Student: How does a small helical protein cover a surface where greasy side chains lie among charges and backbone groups that need polar partners? The target is the flavodoxin-like domain of human NADPH-dependent diflavin oxidoreductase 1.

Target sequence: LLVLFGSQTGTAQDVSERLGREARRRRLGCRVQALDSYPVVNLINEPLVIFVCATTGQGDPPDNMKNFWRFIFRKNLPSTALCQMDFAVLGLGDSSYAKFNFVAKKLHRRLLQLGGSALLPVCLGDDQHELGPDAAVDPWLRDLW

Starting minibinder, 76 residues: SIEALRGGERMSRAELKRALREARREIEEFERMIAEASRIYRRTGWPDDRVELLFLRAHEARIERRIRELERMLAA

Co-folded model of the target and the binder:
Amino acid sequence: LLVLFGSQTGTAQDVSERLGREARRRRLGCRVQALDSYPVVNLINEPLVIFVCATTGQGDPPDNMKNFWRFIFRKNLPSTALCQMDFAVLGLGDSSYAKFNFVAKKLHRRLLQLGGSALLPVCLGDDQHELGPDAAVDPWLRDLW
Amino acid sequence: SIEALRGGERMSRAELKRALREARREIEEFERMIAEASRIYRRTGWPDDRVELLFLRAHEARIERRIRELERMLAA
Repeated sequence: LLVLFGSQTGTAQDVSERLGREARRRRLGCRVQALDSYPVVNLINEPLVIFVCATTGQGDPPDNMKNFWRFIFRKNLPSTALCQMDFAVLGLGDSSYAKFNFVAKKLHRRLLQLGGSALLPVCLGDDQHELGPDAAVDPWLRDLW
Repeated sequence: SIEALRGGERMSRAELKRALREARREIEEFERMIAEASRIYRRTGWPDDRVELLFLRAHEARIERRIRELERMLAA
């Protein structure tokens, strides 16, 4: 299991580390890394990846995934590149902005275009929810496992 | 769920032969794509063009490993 995150304020990193702890309790090997610290070429051979990404207020990716973002959207990448990958995308956003979870939504669609298989619909965590993003994240994580 | 990924399917001999033919055709296409990506990187020197070339080579290597596995399964 590989967890790759893009985080601006630390929330996506915290959720990713929670995922790591939950995986270890289930006796699964798990690696947690920032997206721009992970060599993107290695995704070709990753069988199971959870992406955890925040959207900034203008719909942009966080700084620590911008290189990944630029690369993964190149138009000449083969549509079968990720055909052996099962994935899930956990988004963290704020519904007071028009571009709510744009990064997670676009990444989810792009991973499908590259041949990946989604385990779940994209998770849309929301800072504006009375209970915070956990209102969406908690049931989504139950379904993940 | 992640637990559901533990299931698998066995392939018939006919399915194995079709998969092998498809993988061999895919290798030929990748050799063309890699040659083009290599020409682009030689012209530009841009880091993202280098990463795309390496990405395509990794993808081709995965297809080559799948071909070897399919050949082993057909030989069994």

Tutor: We can compare binder mutations, judging each trial against the parent sequence, the best design so far. All structures and binding effects here are computed from modelled interfaces, not measured.

Student: What do p.Trp46Asp, p.Val51Leu and p.Arg62Phe do together?

Tutor: Predicted binding is greatly reduced. In the binder's second helix, Arg62 hydrogen-bonds to the backbone of target Ile44, Thr80 and Ala81; phenylalanine cannot, and keeps only target Gln84. Binder Leu51 adds target Val40, while loop position 46 has no steady partner either way.

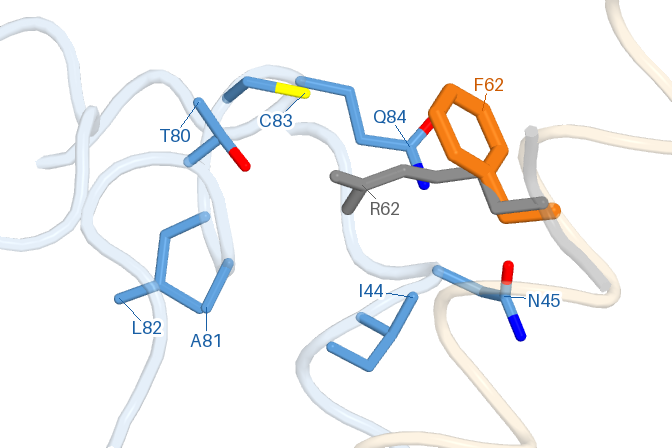
The p.Arg62Phe site, old side chain gray and new orange, with target residues including Ile44 and Gln84 in blue. Each close-up shows one of several predicted models, with close polar atoms joined by dashes; some don't hold up in repeat predictions, and the text doesn't count them.

Student: And p.Arg62Phe alone?

Tutor: It scores far below the parent sequence, and the binder cannot be placed reliably. Losing arginine's hydrogen bonds plausibly matters in this background.

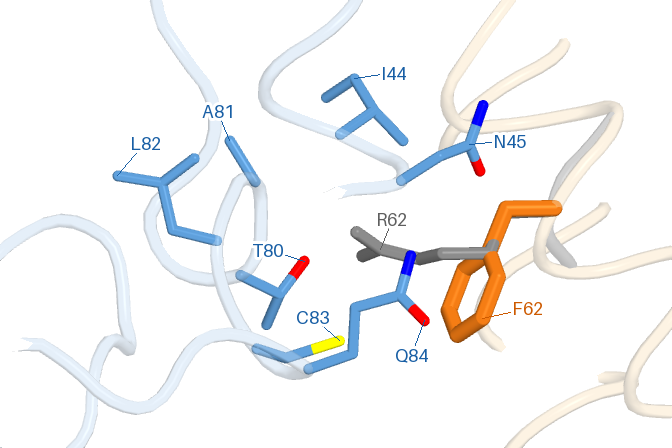
Mutation p.Arg62Phe with target Ile44, Thr80 and Ala81.

Student: What about p.Trp46Asp with p.Arg62Phe?

Tutor: The pair is predicted to be severely damaging. Again no dependable pose emerges, so changing the loop does not compensate for replacing arginine.

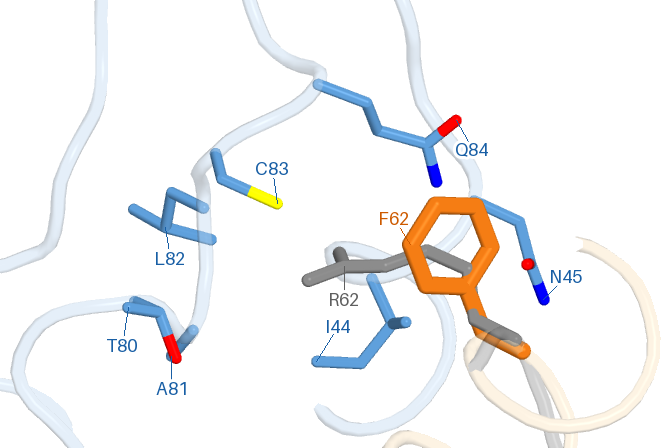
Mutation p.Arg62Phe with target Ile44, Ala81 and Gln84.

Student: And p.Phe30Val with p.Arg62Phe?

Tutor: Predicted binding is improved, and both enter the parent sequence. Binder Phe62 lies against target Cys83 and Gln84. In the first helix, position 30 gives up target Pro78, while binder Met33 gains target Leu77 and Pro78. Since p.Arg62Phe alone fares badly, Val30 makes the difference, perhaps by letting the helices settle differently. Its effect alongside Arg62 is untested.

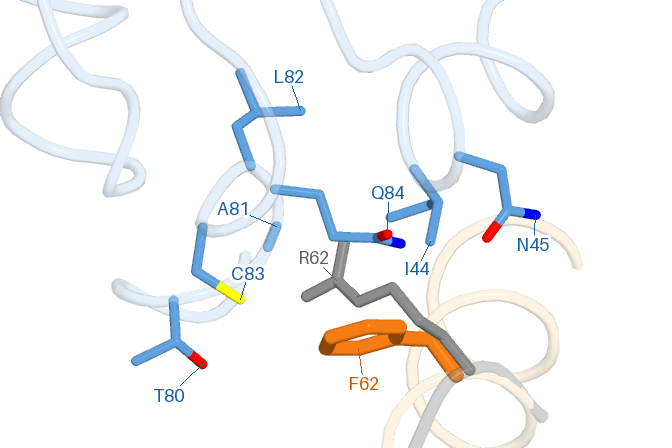
Mutation p.Arg62Phe with target Cys83 and Gln84.

Student: What follows from p.Phe62Asn?

Tutor: Predicted affinity decreases. Asparagine hydrogen-bonds to target Asn45 but leaves Cys83 and Gln84, and binder Ala58 and His59 lose target Ile44. The polar link apparently cannot repay the lost packing.

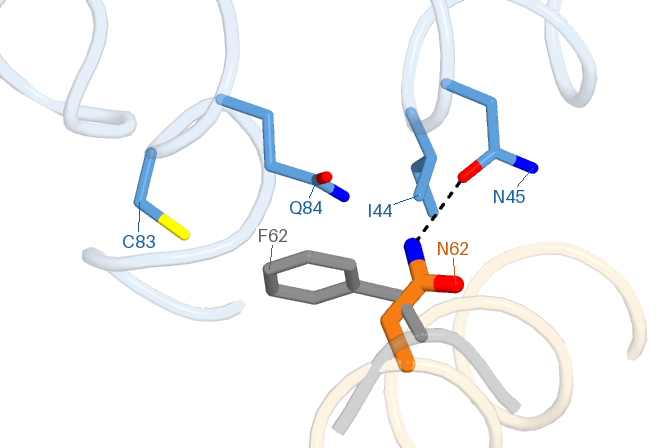
Mutation p.Phe62Asn with target Asn45, Cys83 and Gln84.

Student: How do p.Asp48Leu and p.Glu52Val fare?

Tutor: They are predicted to diminish binding. These second-helix acids form salt bridges with target Arg70 and Arg74, respectively. Their replacements touch the arginines and target Phe71, but charge pairing seems to suit this patch better than hydrocarbon does.

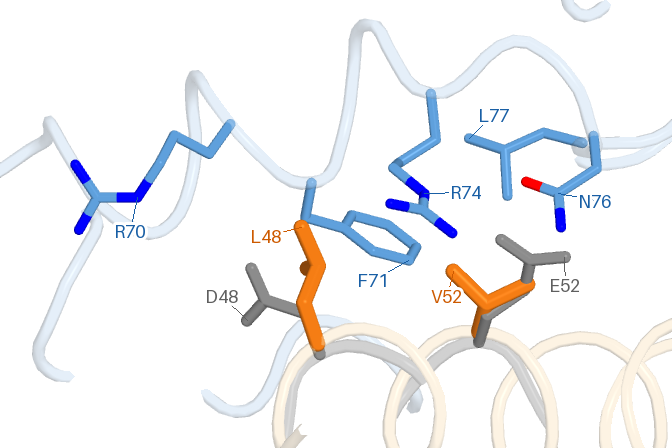
Mutations p.Asp48Leu and p.Glu52Val with target Arg70, Phe71 and Arg74.

Student: What about p.Ile2Thr with p.Arg65Leu?

Tutor: Predicted affinity decreases sharply, with no trustworthy placement. Ile2, in the binder's opening loop, normally nestles against target Leu48, Leu144 and Trp145, and binder Arg65 hydrogen-bonds to target Asn45. Threonine is less hydrophobic and leucine's side chain cannot hydrogen-bond, so either could be responsible.

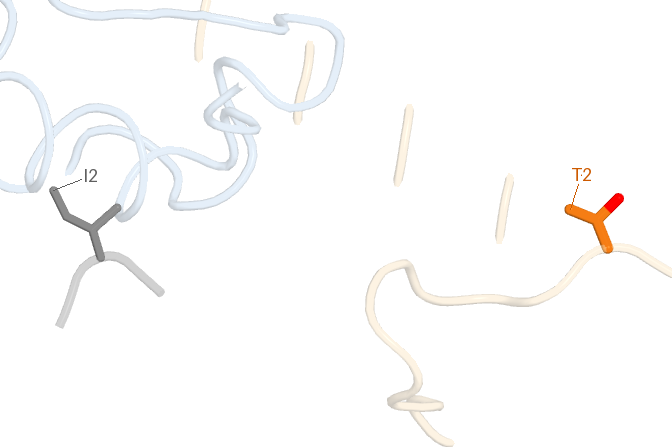
Mutation p.Ile2Thr, the old binder overlaid on the new pose, with no target residue near enough to draw.

Student: And p.Ile2Pro, p.Arg25Glu and p.His59Phe?

Tutor: This trial scores below the parent sequence. Proline lacks a backbone NH; position 2 loses its backbone hydrogen bond to target Leu144 and shifts to Cys83 and Gln84, while binder Leu5 loses its partners. Binder Phe59 keeps histidine's packing but not its hydrogen bond to target Thr80. Position 25 makes no steady contact.

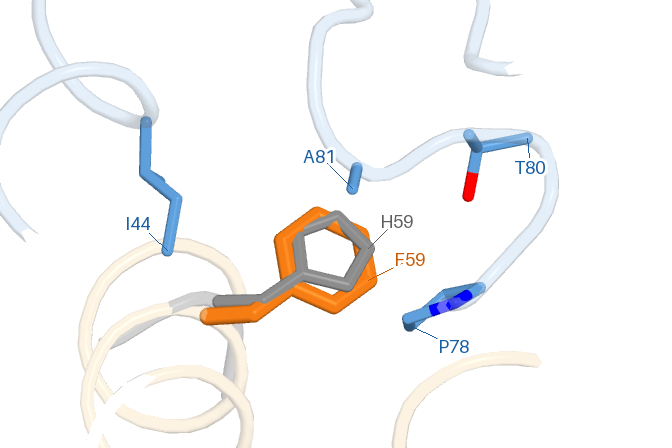
Mutation p.His59Phe with target Ile44, Pro78, Thr80 and Ala81.

Student: What does p.Glu3Ser do?

Tutor: It is predicted to boost binding and is carried forward. Glutamate in this loop only grazes target Trp145, whereas serine hydrogen-bonds to that residue's backbone. A short hydroxyl side chain probably suits the distance.

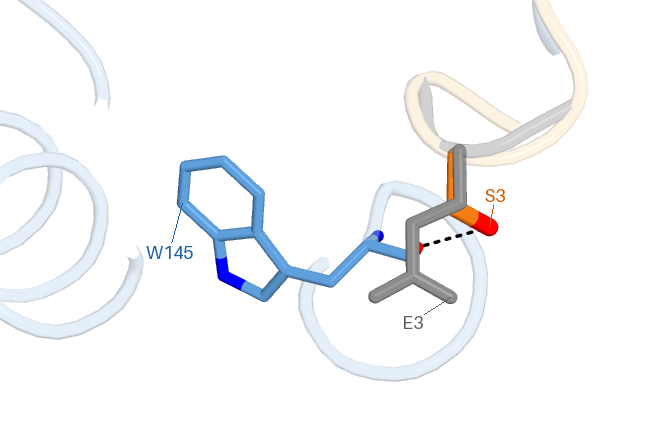
Mutation p.Glu3Ser with target Trp145.

Student: How about p.Leu5Tyr, p.Phe55Ser and p.His59Trp?

Tutor: Predicted binding is greatly reduced, and the pose becomes uncertain. Binder Phe55 ordinarily covers target Val41, Ile44, Phe71, Leu77 and Ala81, a hydrophobic patch that serine could hardly fill. Larger rings at binder positions 5 and 59 may also crowd the interface; the effects cannot be separated.

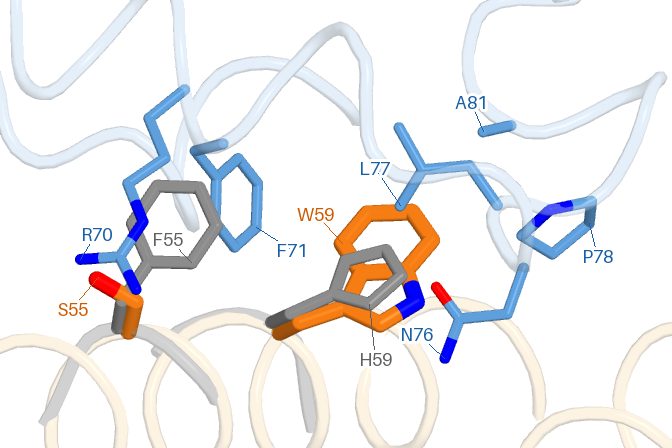
Mutations p.Phe55Ser and p.His59Trp, the old binder overlaid on the new pose, with target Phe71, Leu77 and Pro78.

Student: And p.Glu26Gln, p.Ile27Leu and p.Val51Leu?

Tutor: They score slightly above the parent sequence, and all are kept. Binder Gln26 rests against target Thr80, which glutamate only brushes, and the longer Leu51 reaches target Val40 as well as Phe71. Position 27 has no steady contact. Closer packing may explain the small gain, but no mutation earns individual credit.

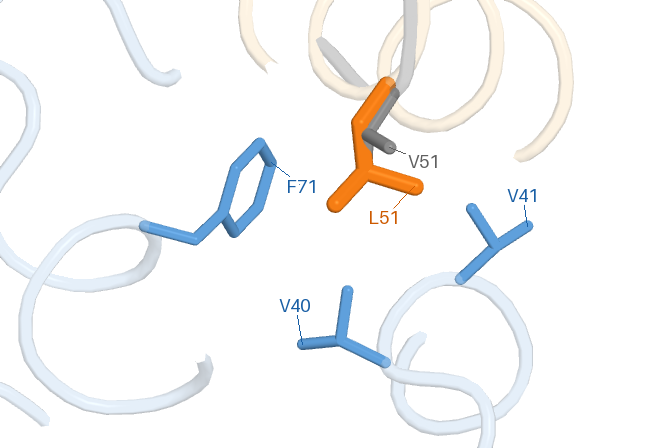
Mutation p.Val51Leu with target Val40, Val41 and Phe71.

Student: What happens with p.Ser1Ile, p.Met33Ser and p.Leu56Met?

Tutor: Predicted affinity decreases. Unlike the loosely touching serine, binder Ile1 pairs its backbone with target Asp143, Leu144 and Trp145, and binder Met56 adds target Asn76. However, binder position 33 loses target Pro78, and binder Leu5 loses target Asp86 and Leu119. The losses seem to outweigh the gains.

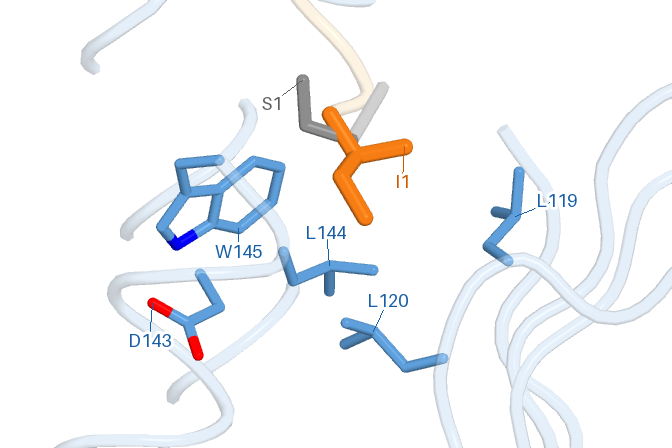
Mutation p.Ser1Ile with target Leu119, Asp143, Leu144 and Trp145.

Student: What about p.Ser3Gln, p.Leu51Ser and p.Phe62Tyr?

Tutor: Together they are predicted to be damaging. Binder Gln3 loses the hydrogen bond to target Trp145, and Ser51 no longer reaches target Val40. Binder Tyr62 keeps phenylalanine's partners, making the other two mutations likelier causes.

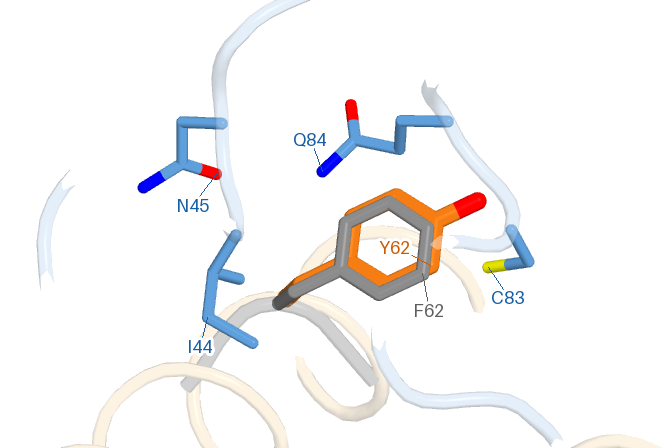
Mutation p.Phe62Tyr with target Cys83 and Gln84.

Student: And p.Ser1Leu by itself?

Tutor: Predicted binding is reduced. Leucine lies against target Leu119, Leu120 and Leu144 and gains backbone pairing, but binder Ser3 loses its bond to target Trp145, and binder Leu5 loses target Asp86. Fastening the tip may pull its neighbors out of place.

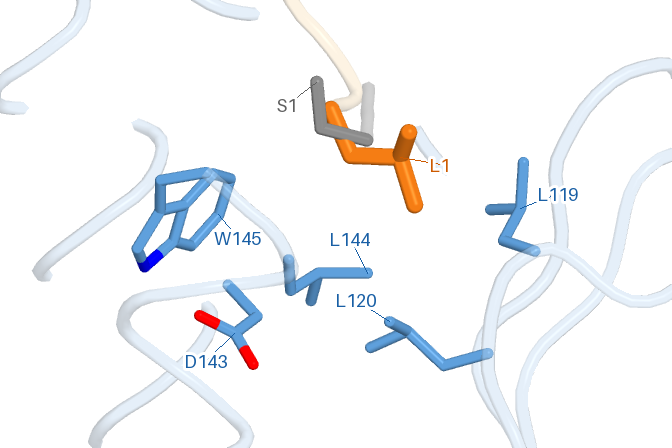
Mutation p.Ser1Leu with target Leu119, Leu120 and Leu144.

Student: How do p.Ser1Val, p.Ser3Met and p.Phe55Trp compare?

Tutor: They score below the parent sequence. Binder Val1 and Met3 pair with the target's backbone, and binder Trp55 additionally reaches target Val40, Ile72 and Leu82. Yet binder Leu51 loses target Val40, and Leu5 again loses target Asp86 and Leu119. The added bulk may displace useful contacts.

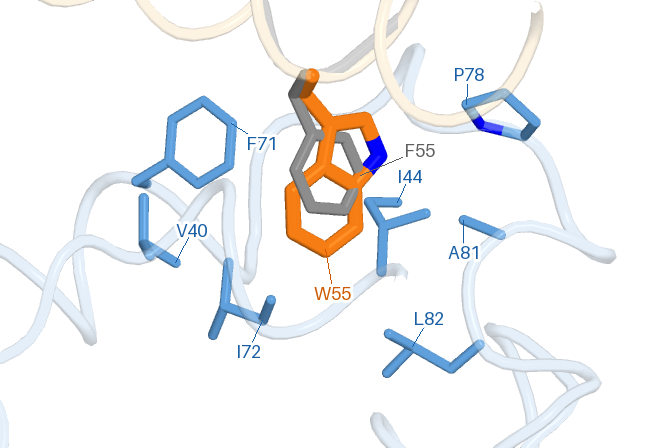
Mutation p.Phe55Trp with target Val40, Phe71, Ile72 and Leu82.

Student: What does p.Ile2Phe do?

Tutor: It is predicted to diminish binding greatly. The ring leaves isoleucine's site at target Leu48, Leu144 and Trp145, merely skimming Cys83 and Gln84. Binder Ser3 and Leu5 lose contacts too, suggesting that this site selects for shape as well as hydrophobicity.

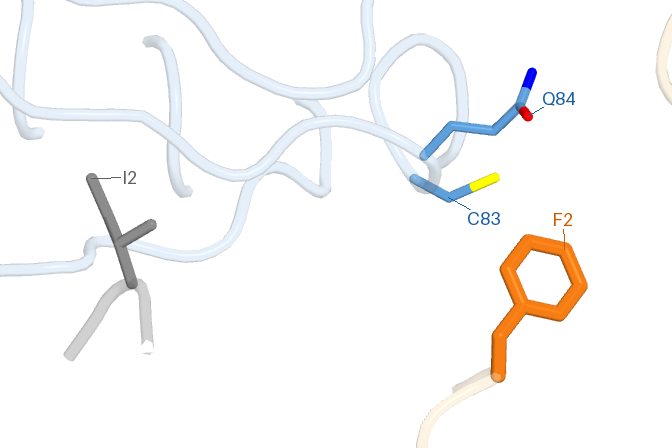
Mutation p.Ile2Phe, the old binder overlaid on the new pose, with target Cys83 and Gln84.

Student: And p.Trp46Asp alone?

Tutor: Predicted binding is essentially unchanged, and the parent sequence stays. Neither side chain steadily contacts the target, which probably explains the tolerance.

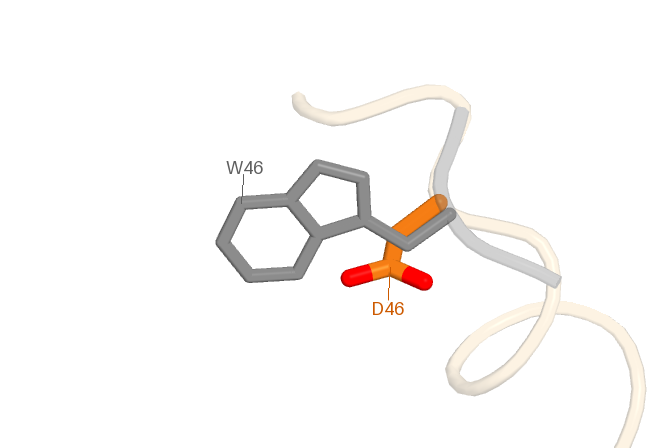
Mutation p.Trp46Asp, with no target residue near enough to draw.

Student: Which design ranks highest overall?

Tutor: The one carrying p.Glu3Ser, p.Glu26Gln, p.Ile27Leu, p.Phe30Val, p.Val51Leu and p.Arg62Phe. It scores far above the start, with a confidently predicted interface.

Its sequence: SISALRGGERMSRAELKRALREARRQLEEVERMIAEASRIYRRTGWPDDRLELLFLRAHEAFIERRIRELERMLAA

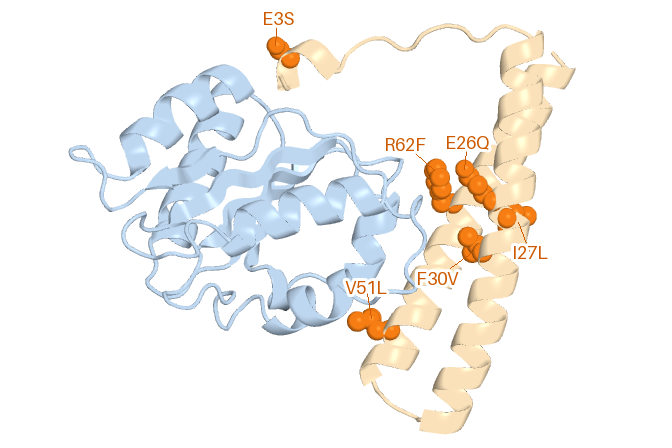
The final complex, target pale blue and binder pale orange, with side chains that differ from the start as orange spheres.

Student: So what does this target want from a binder?

Tutor: In the opening loop, the predictions favor a small Ser1, Ile2 against target Leu48, Leu144 and Trp145, Ser3 bonding to the target's backbone, and Leu5 against target Leu48, Asp86 and Leu119.

Along the second helix, they favor hydrophobic Leu51 and Phe55 around target Phe71, acids at 48, 49 and 52 facing target Arg70 and Arg74, and His59 both packing and hydrogen-bonding at target Thr80. Binder Phe62 is favored only in designs with Val30, where binder Met33 covers target Pro78.

They argue against stripping the salt bridges, putting an aromatic ring at position 2, or enlarging position 1, whose new contacts come at its neighbors' expense.